User: My target is a bacterial fructose-6-phosphate aldolase, or possibly one domain of it: MVNVTLCFSAGQALLAAKAGAAFISPFVGRLDDICLDGLDLIADICTIYNNYEFKTEVLVASVRNPVHIIESAKMGADVATCPPNVIRQLYKHPLTDKGLAAFVEDWKNTGQSIL

My starting design is a 94-residue minibinder: GERYVYEVTSDKGRADMVQRALMLFFLLLDELEDMADPDEEIILNFGKVPDPDEDANSVRVTFYRRVGDRRIRLTATLYVKGNSARIVVTSEDQ

Backbone model:
Amino acid sequence: MVNVTLCFSAGQALLAAKAGAAFISPFVGRLDDICLDGLDLIADICTIYNNYEFKTEVLVASVRNPVHIIESAKMGADVATCPPNVIRQLYKHPLTDKGLAAFVEDWKNTGQSIL
Amino acid sequence: GERYVYEVTSDKGRADMVQRALMLFFLLLDELEDMADPDEEIILNFGKVPDPDEDANSVRVTFYRRVGDRRIRLTATLYVKGNSARIVVTSEDQ
Repeated sequence: MVNVTLCFSAGQALLAAKAGAAFISPFVGRLDDICLDGLDLIADICTIYNNYEFKTEVLVASVRNPVHIIESAKMGADVATCPPNVIRQLYKHPLTDKGLAAFVEDWKNTGQSIL
Repeated sequence: GERYVYEVTSDKGRADMVQRALMLFFLLLDELEDMADPDEEIILNFGKVPDPDEDANSVRVTFYRRVGDRRIRLTATLYVKGNSARIVVTSEDQ
């Protein structure tokens, strides 16, 4: 399986897909660091890949915040890599209400551990 | 490696089943994140997740834990098919 990494342009992504890459890894945060909109790259790649039905998966790298993940998902990206603090922001939001606390208690009463 | 399977159903309908499955999935992710190496990146598969063993919608989160020189891959996958869901948690040496 070939992952074409360090992708900074839609041209690179187009050629990689035609060459049979399994994954393309655009680096969103690094483009943002030089005052380019890294999410524009994701949008361009996803549009091209969808137009031609390329099987190459879009693996979003250099993720800095949850917005990078959500906007990439809205565009049709497939995978993201991210630091732990970013992933927590995606799933811990649903864990704050009383219903979840009740669910945890009910689960413990079944005698099953979580892990 | 180790493998844990959690089956989720509900007699209150699909919406309740999905909510229960998501609550359990988030609890499992929290446990796995606590076990994971903070210096390792986390992989979230939310698009075209290939799974030849499951004909279902899925989402997968992968964490890495280090024990000495060994690297352990911890994976949690949620599958939703029809009126039931399954969560599979695996632990594999790298």

How does it sit on the target?

Model: All structures and outcomes here are computed, and none has been measured experimentally. The binder's second strand pairs with a target strand, with backbone hydrogen bonds from binder Ile42 and Leu44 to target Cys82 and Ala80. In the loop that follows, binder Phe46 and Gly47 bond to the backbone of target Asp78.

The binder's first helix lies across the target's helices. Its Met23, Leu24 and Leu27 meet the region around target Phe103, its Phe26 and Leu29 rest against target Tyr91, and its Glu33 forms a salt bridge with target Arg88. Each mutant is compared with the reference, meaning the best design so far.

User: Is the I42A mutant predicted to lose affinity for the target?

Model: No, it gains predicted affinity and becomes the reference. In the binder's pairing strand, Ile42 touches target Pro84 and Ile87. Alanine gives up Pro84 but keeps Ile87 and the backbone bond to target Cys82. Meanwhile, binder Val61 and Phe63 reach target Ile87 and Pro84, and binder Asp30 gains a hydrogen bond to target Arg88. The smaller side chain may let the surrounding surfaces settle closer.

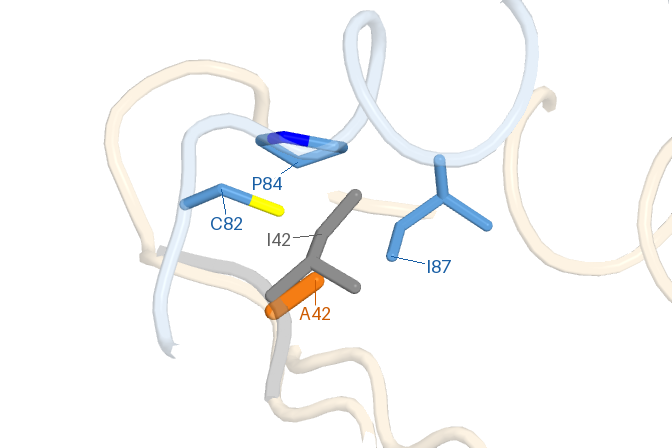
I42A beside target Cys82, Pro84 and Ile87, with the old side chain gray, the new one orange and target residues blue. Only one of the repeated predictions is pictured each time, with dashes for its possible hydrogen bonds; the description keeps to bonds found in a majority of the models.

User: Good or bad for predicted binding: D34E?

Model: Neither, so the reference stays. Asp34, on the binder helix, forms a salt bridge with target Arg88. The longer glutamate only grazes that arginine, and binder Glu33 also loses its packing against it. This particular bridge seems dispensable.

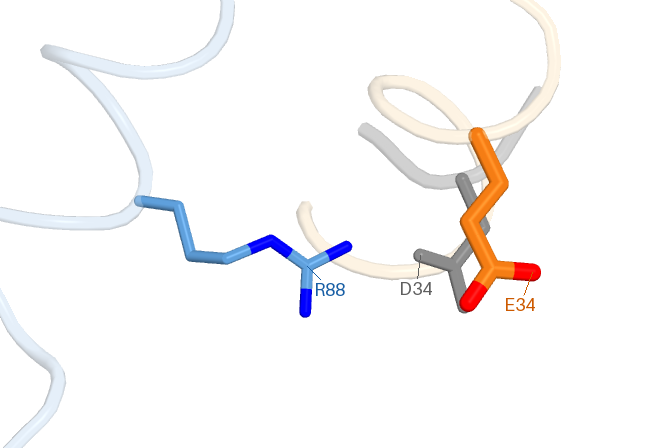
D34E beside target Arg88.

User: Would swapping the reference for the L28Y mutant improve our hit?

Model: No, it is predicted to be a lateral change. Leucine and tyrosine at this binder helix position both lean on Ile114 in a target loop. The ring is accommodated, and binder Met23 picks up target Gly99, but without a clear benefit, so Leu28 stays.

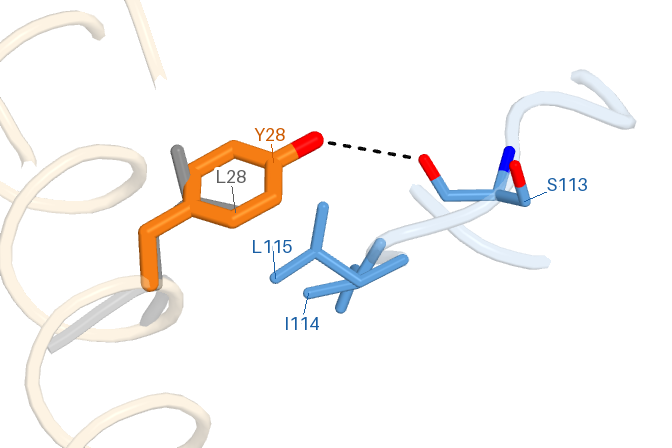
L28Y near target Ser113, Ile114 and Leu115.

User: Does the D37L/N45L mutant lose modelled affinity?

Model: Yes, modelled affinity is lost, and the pair is dropped. Binder loop residue 37 only brushes target Pro84 in either form, while binder strand residue 45 keeps its contact with target Val79. The contacts don't explain the loss, and neither polar-to-leucine replacement can be blamed separately.

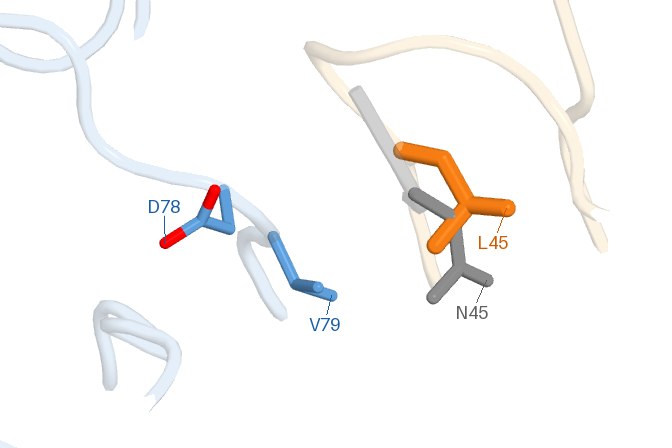
N45L beside target Asp78 and Val79.

User: Is R20E good or bad for computed binding?

Model: Neither good nor bad, and it is not kept. Arginine and glutamate at this binder helix position both make only glancing contact with target Phe103. Neither has a charged partner on the target, which may be why reversing the charge matters so little.

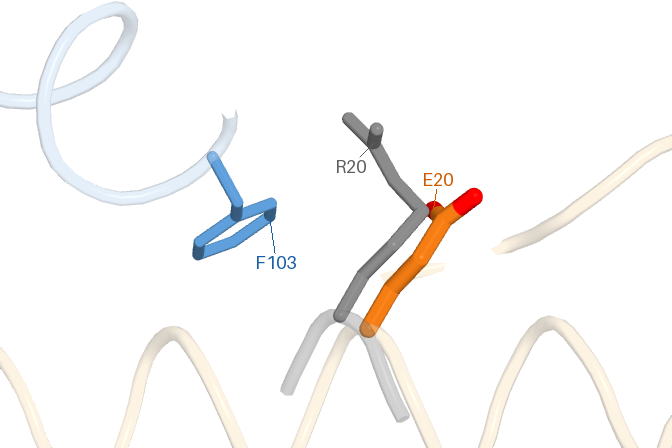
R20E near target Phe103.

User: Would A42P be an improvement on the reference?

Model: No, it is a predicted setback, so Ala42 stays. Proline keeps a backbone bond to target Cys82 and the contact with Ile87, and adds Pro84. Binder Met23 also gains target Gly99, but binder Asp30 loses backbone hydrogen bonds with target Arg88 and Tyr91, along with its packing against Tyr91. Proline restricts the backbone and lacks an amide hydrogen, so it may distort the strand and shift how the helix sits.

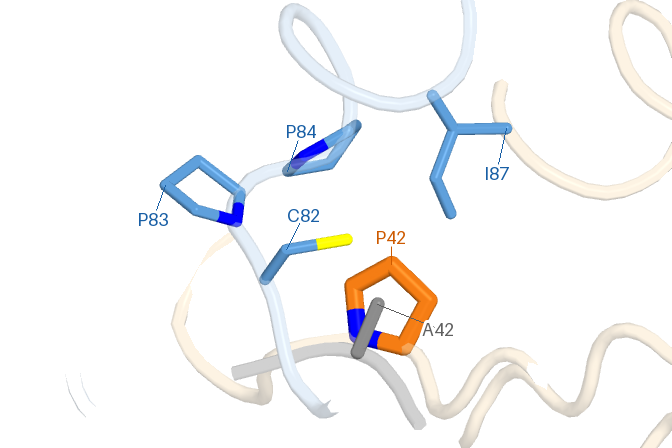
A42P with target Cys82, Pro83, Pro84 and Ile87.

User: Is L27R expected to cost affinity?

Model: No, predicted affinity is preserved, and the reference is unchanged. Leu27 on the binder helix rests against target Val104, and so does arginine. The hydrocarbon stretch of its side chain can plausibly stand in for leucine there.

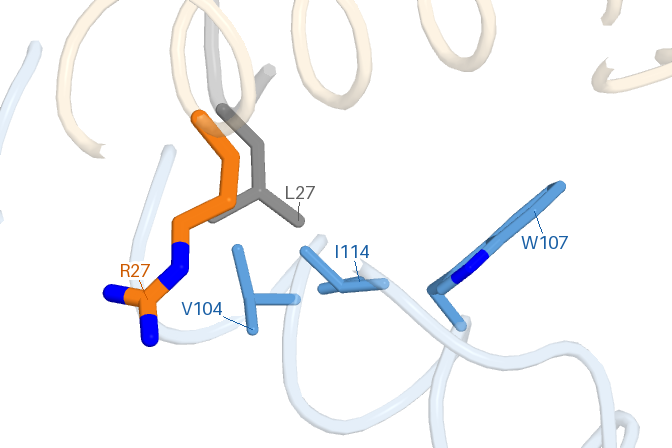
L27R among target Val104, Trp107 and Ile114.

User: Good or bad for modelled binding: L32I?

Model: Neither, so Leu32 remains. This binder helix residue hardly reaches target Leu115, and isoleucine has no consistent target contact at all. Binder Glu33 gains a hydrogen bond to the backbone of target Arg88, with no evident payoff. There seems to be little at position 32 to lose.

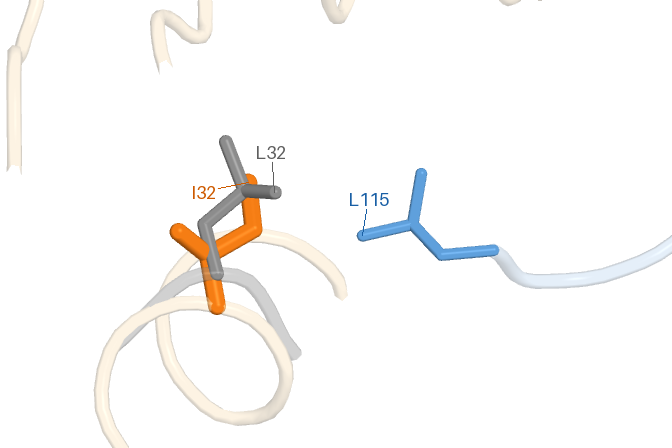
L32I near target Leu115.

User: Would moving to the F46L mutant improve our hit?

Model: Yes, it is a predicted improvement, and F46L joins I42A in the reference. Phe46, in the binder loop after the pairing strand, contacts target Ile69, Ala73, Ala77, Asp78, Val79 and Ala80. Leucine lets go of Ile69 and Ala80 but keeps the rest, including the backbone bond to Asp78. A smaller, more adaptable hydrophobic side chain may fit this largely nonpolar patch with less strain, even though it touches less of it.

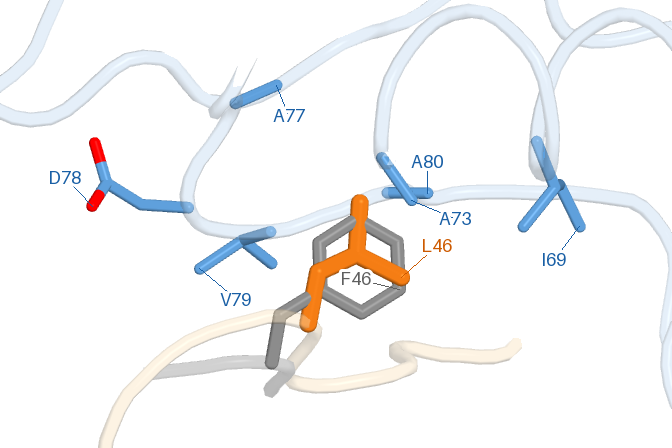
F46L with target Ile69, Ala73 and Ala77 through Ala80.

User: Does the D30E mutant lose predicted affinity?

Model: No, it holds about level, and Asp30 stays. From the binder helix, Asp30 forms salt bridges with target Arg88 and Lys92, hydrogen bonds with Arg88 and Tyr91, and lies against Tyr91. Glutamate loses some of the hydrogen bonding and shifts its packing to Arg88, but keeps both bridges. The retained negative charge may be what matters between these basic residues.

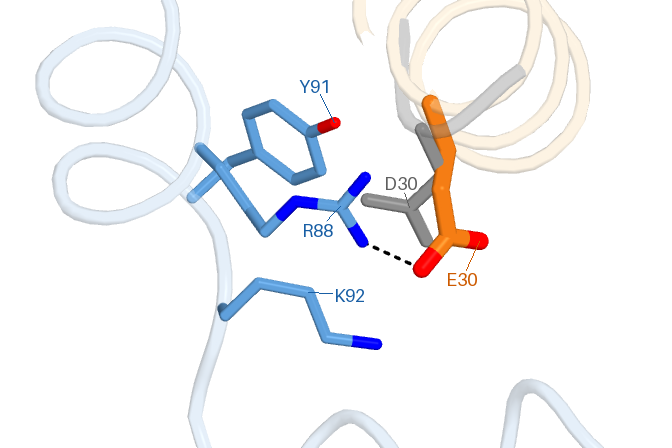
D30E among target Arg88, Tyr91 and Lys92.

User: Is G47F good or bad for predicted binding?

Model: Bad, by a large margin, so Gly47 stays. This binder loop glycine makes a backbone hydrogen bond to target Asp78. Phenylalanine loses that bond and instead presses against target Asp78 and Val79, while binder Leu44 gains target Ile69. Glycine allows backbone shapes that other residues resist, so the loop probably needs its flexibility or small size to make the bond. The added packing does not compensate.

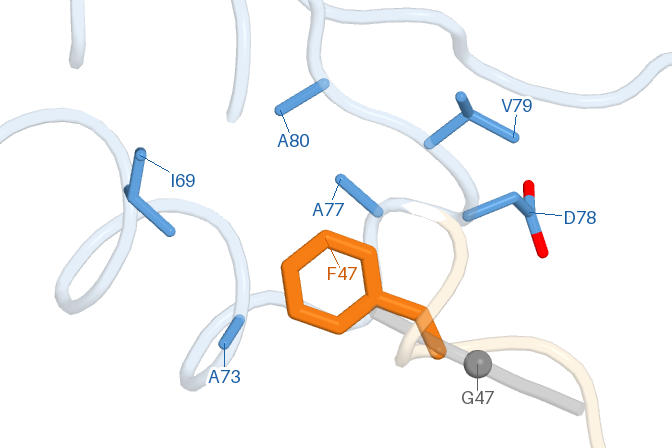
G47F near target Asp78, Val79 and their neighbors.

User: Would swapping the reference for E33V/E41P improve our hit?

Model: Yes, the predictions show an improvement, and both replacements are carried forward. On the binder helix, Val33 keeps glutamate's contacts with target Pro84 and Arg88 but gives up the salt bridge. In the loop before the pairing strand, binder Pro41 only skims target Thr81 and Cys82, where Glu41 sits snugly. Binder Tyr4 also loses target Leu115.

These reduced contacts don't explain the gain. Valine may suit the nonpolar ring of target Pro84, or proline may stiffen the entry to the strand, but neither replacement is tested alone.

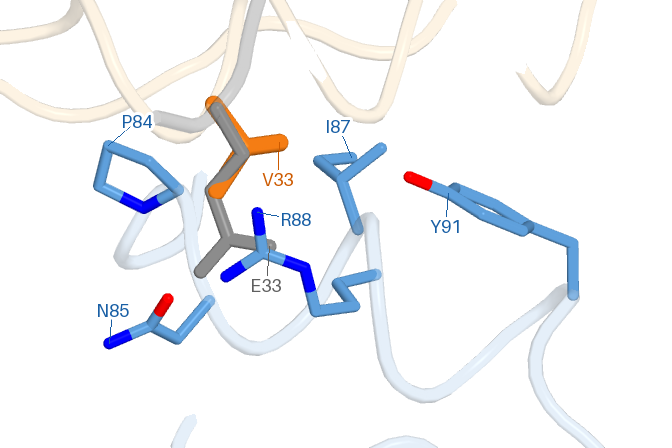
E33V with target Pro84, Asn85, Ile87, Arg88 and Tyr91.

User: Is the V33L/L46F mutant expected to lose affinity?

Model: Yes, computed affinity falls, so the reference keeps Val33 and Leu46. Binder Leu33 adds a contact with target Tyr91, Phe46 adds target Ala80, and binder Tyr4 regains target Leu115. However, binder Asp30 loses its backbone hydrogen bond with target Arg88, and binder Ala36 and Ala42 come away from target Pro84 and Ile87. The extra bulk may prop the surfaces apart. That agrees with the earlier preference for leucine at 46, but leaves the effect of Leu33 alone unknown.

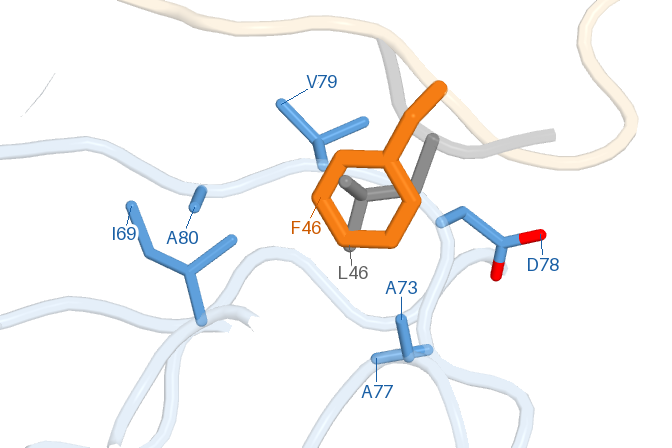
L46F with target Ile69, Ala73 and Ala77 through Ala80.

User: Good or bad for computed binding: I43V?

Model: Neither, and Ile43 remains. Both residues contact target Thr81 from the binder's pairing strand. Both are also beta-branched and well suited to strands, so isoleucine's extra carbon appears to add little.

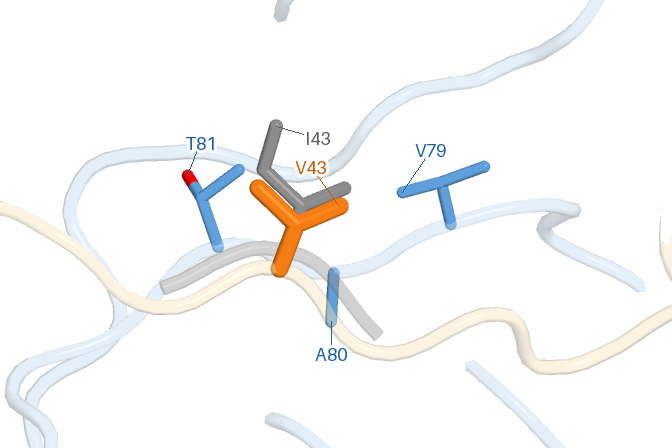
I43V beside target Val79, Ala80 and Thr81.

User: Would the Y6G mutant improve on the reference?

Model: No, it is a sideways move in the predictions and is not adopted. Tyr6, on the binder's first strand, lies against target Ile114 and hydrogen bonds to its backbone. Glycine makes no lasting contact, which suggests that this attachment to the target loop contributes little.

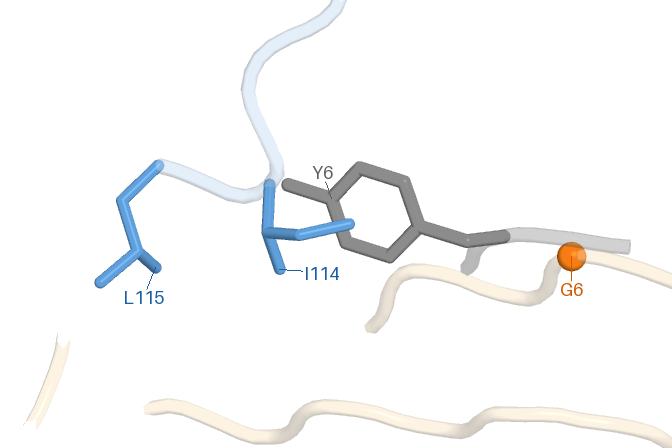
Y6G near target Ile114 and Leu115.

User: Does the L27K mutant lose modelled affinity?

Model: No, modelled affinity is about the same, and the reference stands. Binder Leu27 now touches target Phe103, Val104 and Ile114, whereas lysine holds none of them steadily. Together with L27R, this suggests a tolerant helix position where even the hydrophobic contact is optional.

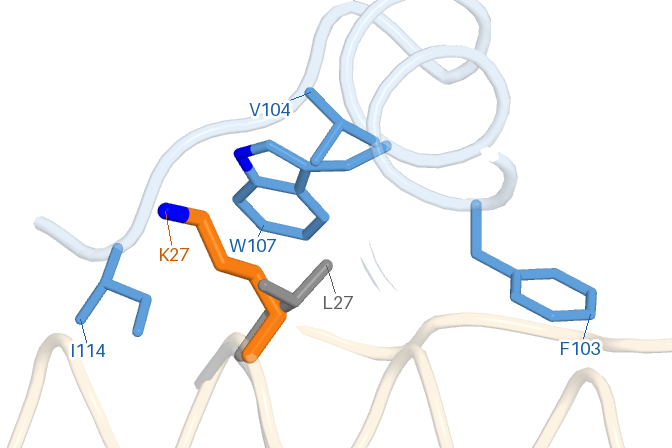
L27K among target Phe103, Val104, Trp107 and Ile114.

User: Which design is best overall?

Model: The one carrying E33V/E41P/I42A/F46L, which ranks far above the start and has a confidently predicted interface. Its sequence is: GERYVYEVTSDKGRADMVQRALMLFFLLLDELVDMADPDEPAILNLGKVPDPDEDANSVRVTFYRRVGDRRIRLTATLYVKGNSARIVVTSEDQ

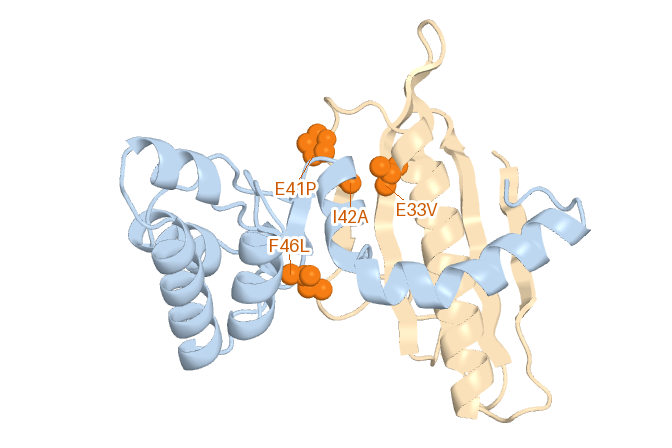
The whole final complex, with the target pale blue, the binder pale orange and side chains that differ from the start as orange spheres.

User: What does this target want from a binder?

Model: The predictions favor backbone pairing with target Cys82, Ala80 and Asp78 through binder positions 42, 44, 46 and 47, with modestly sized side chains around it. That means alanine at 42, leucine rather than phenylalanine at 46, and glycine at 47. Either isoleucine or valine serves at 43, while binder Val61 and Phe63 supply nonpolar cover for target Pro84 and Ile87.

On the binder helix, either acidic residue at 30 pairs with target Arg88 and Lys92, and valine at 33 is favored together with proline at loop position 41. Binder positions 6, 20, 27, 28, 32 and 34 tolerate the individual replacements tried.

The predictions argue against proline at 42, the paired leucines at 37 and 45, the bulkier combination of Leu33 and Phe46, and above all phenylalanine at 47. They favor a close fit that preserves the backbone hydrogen bonds over larger side chains that simply touch more of the target.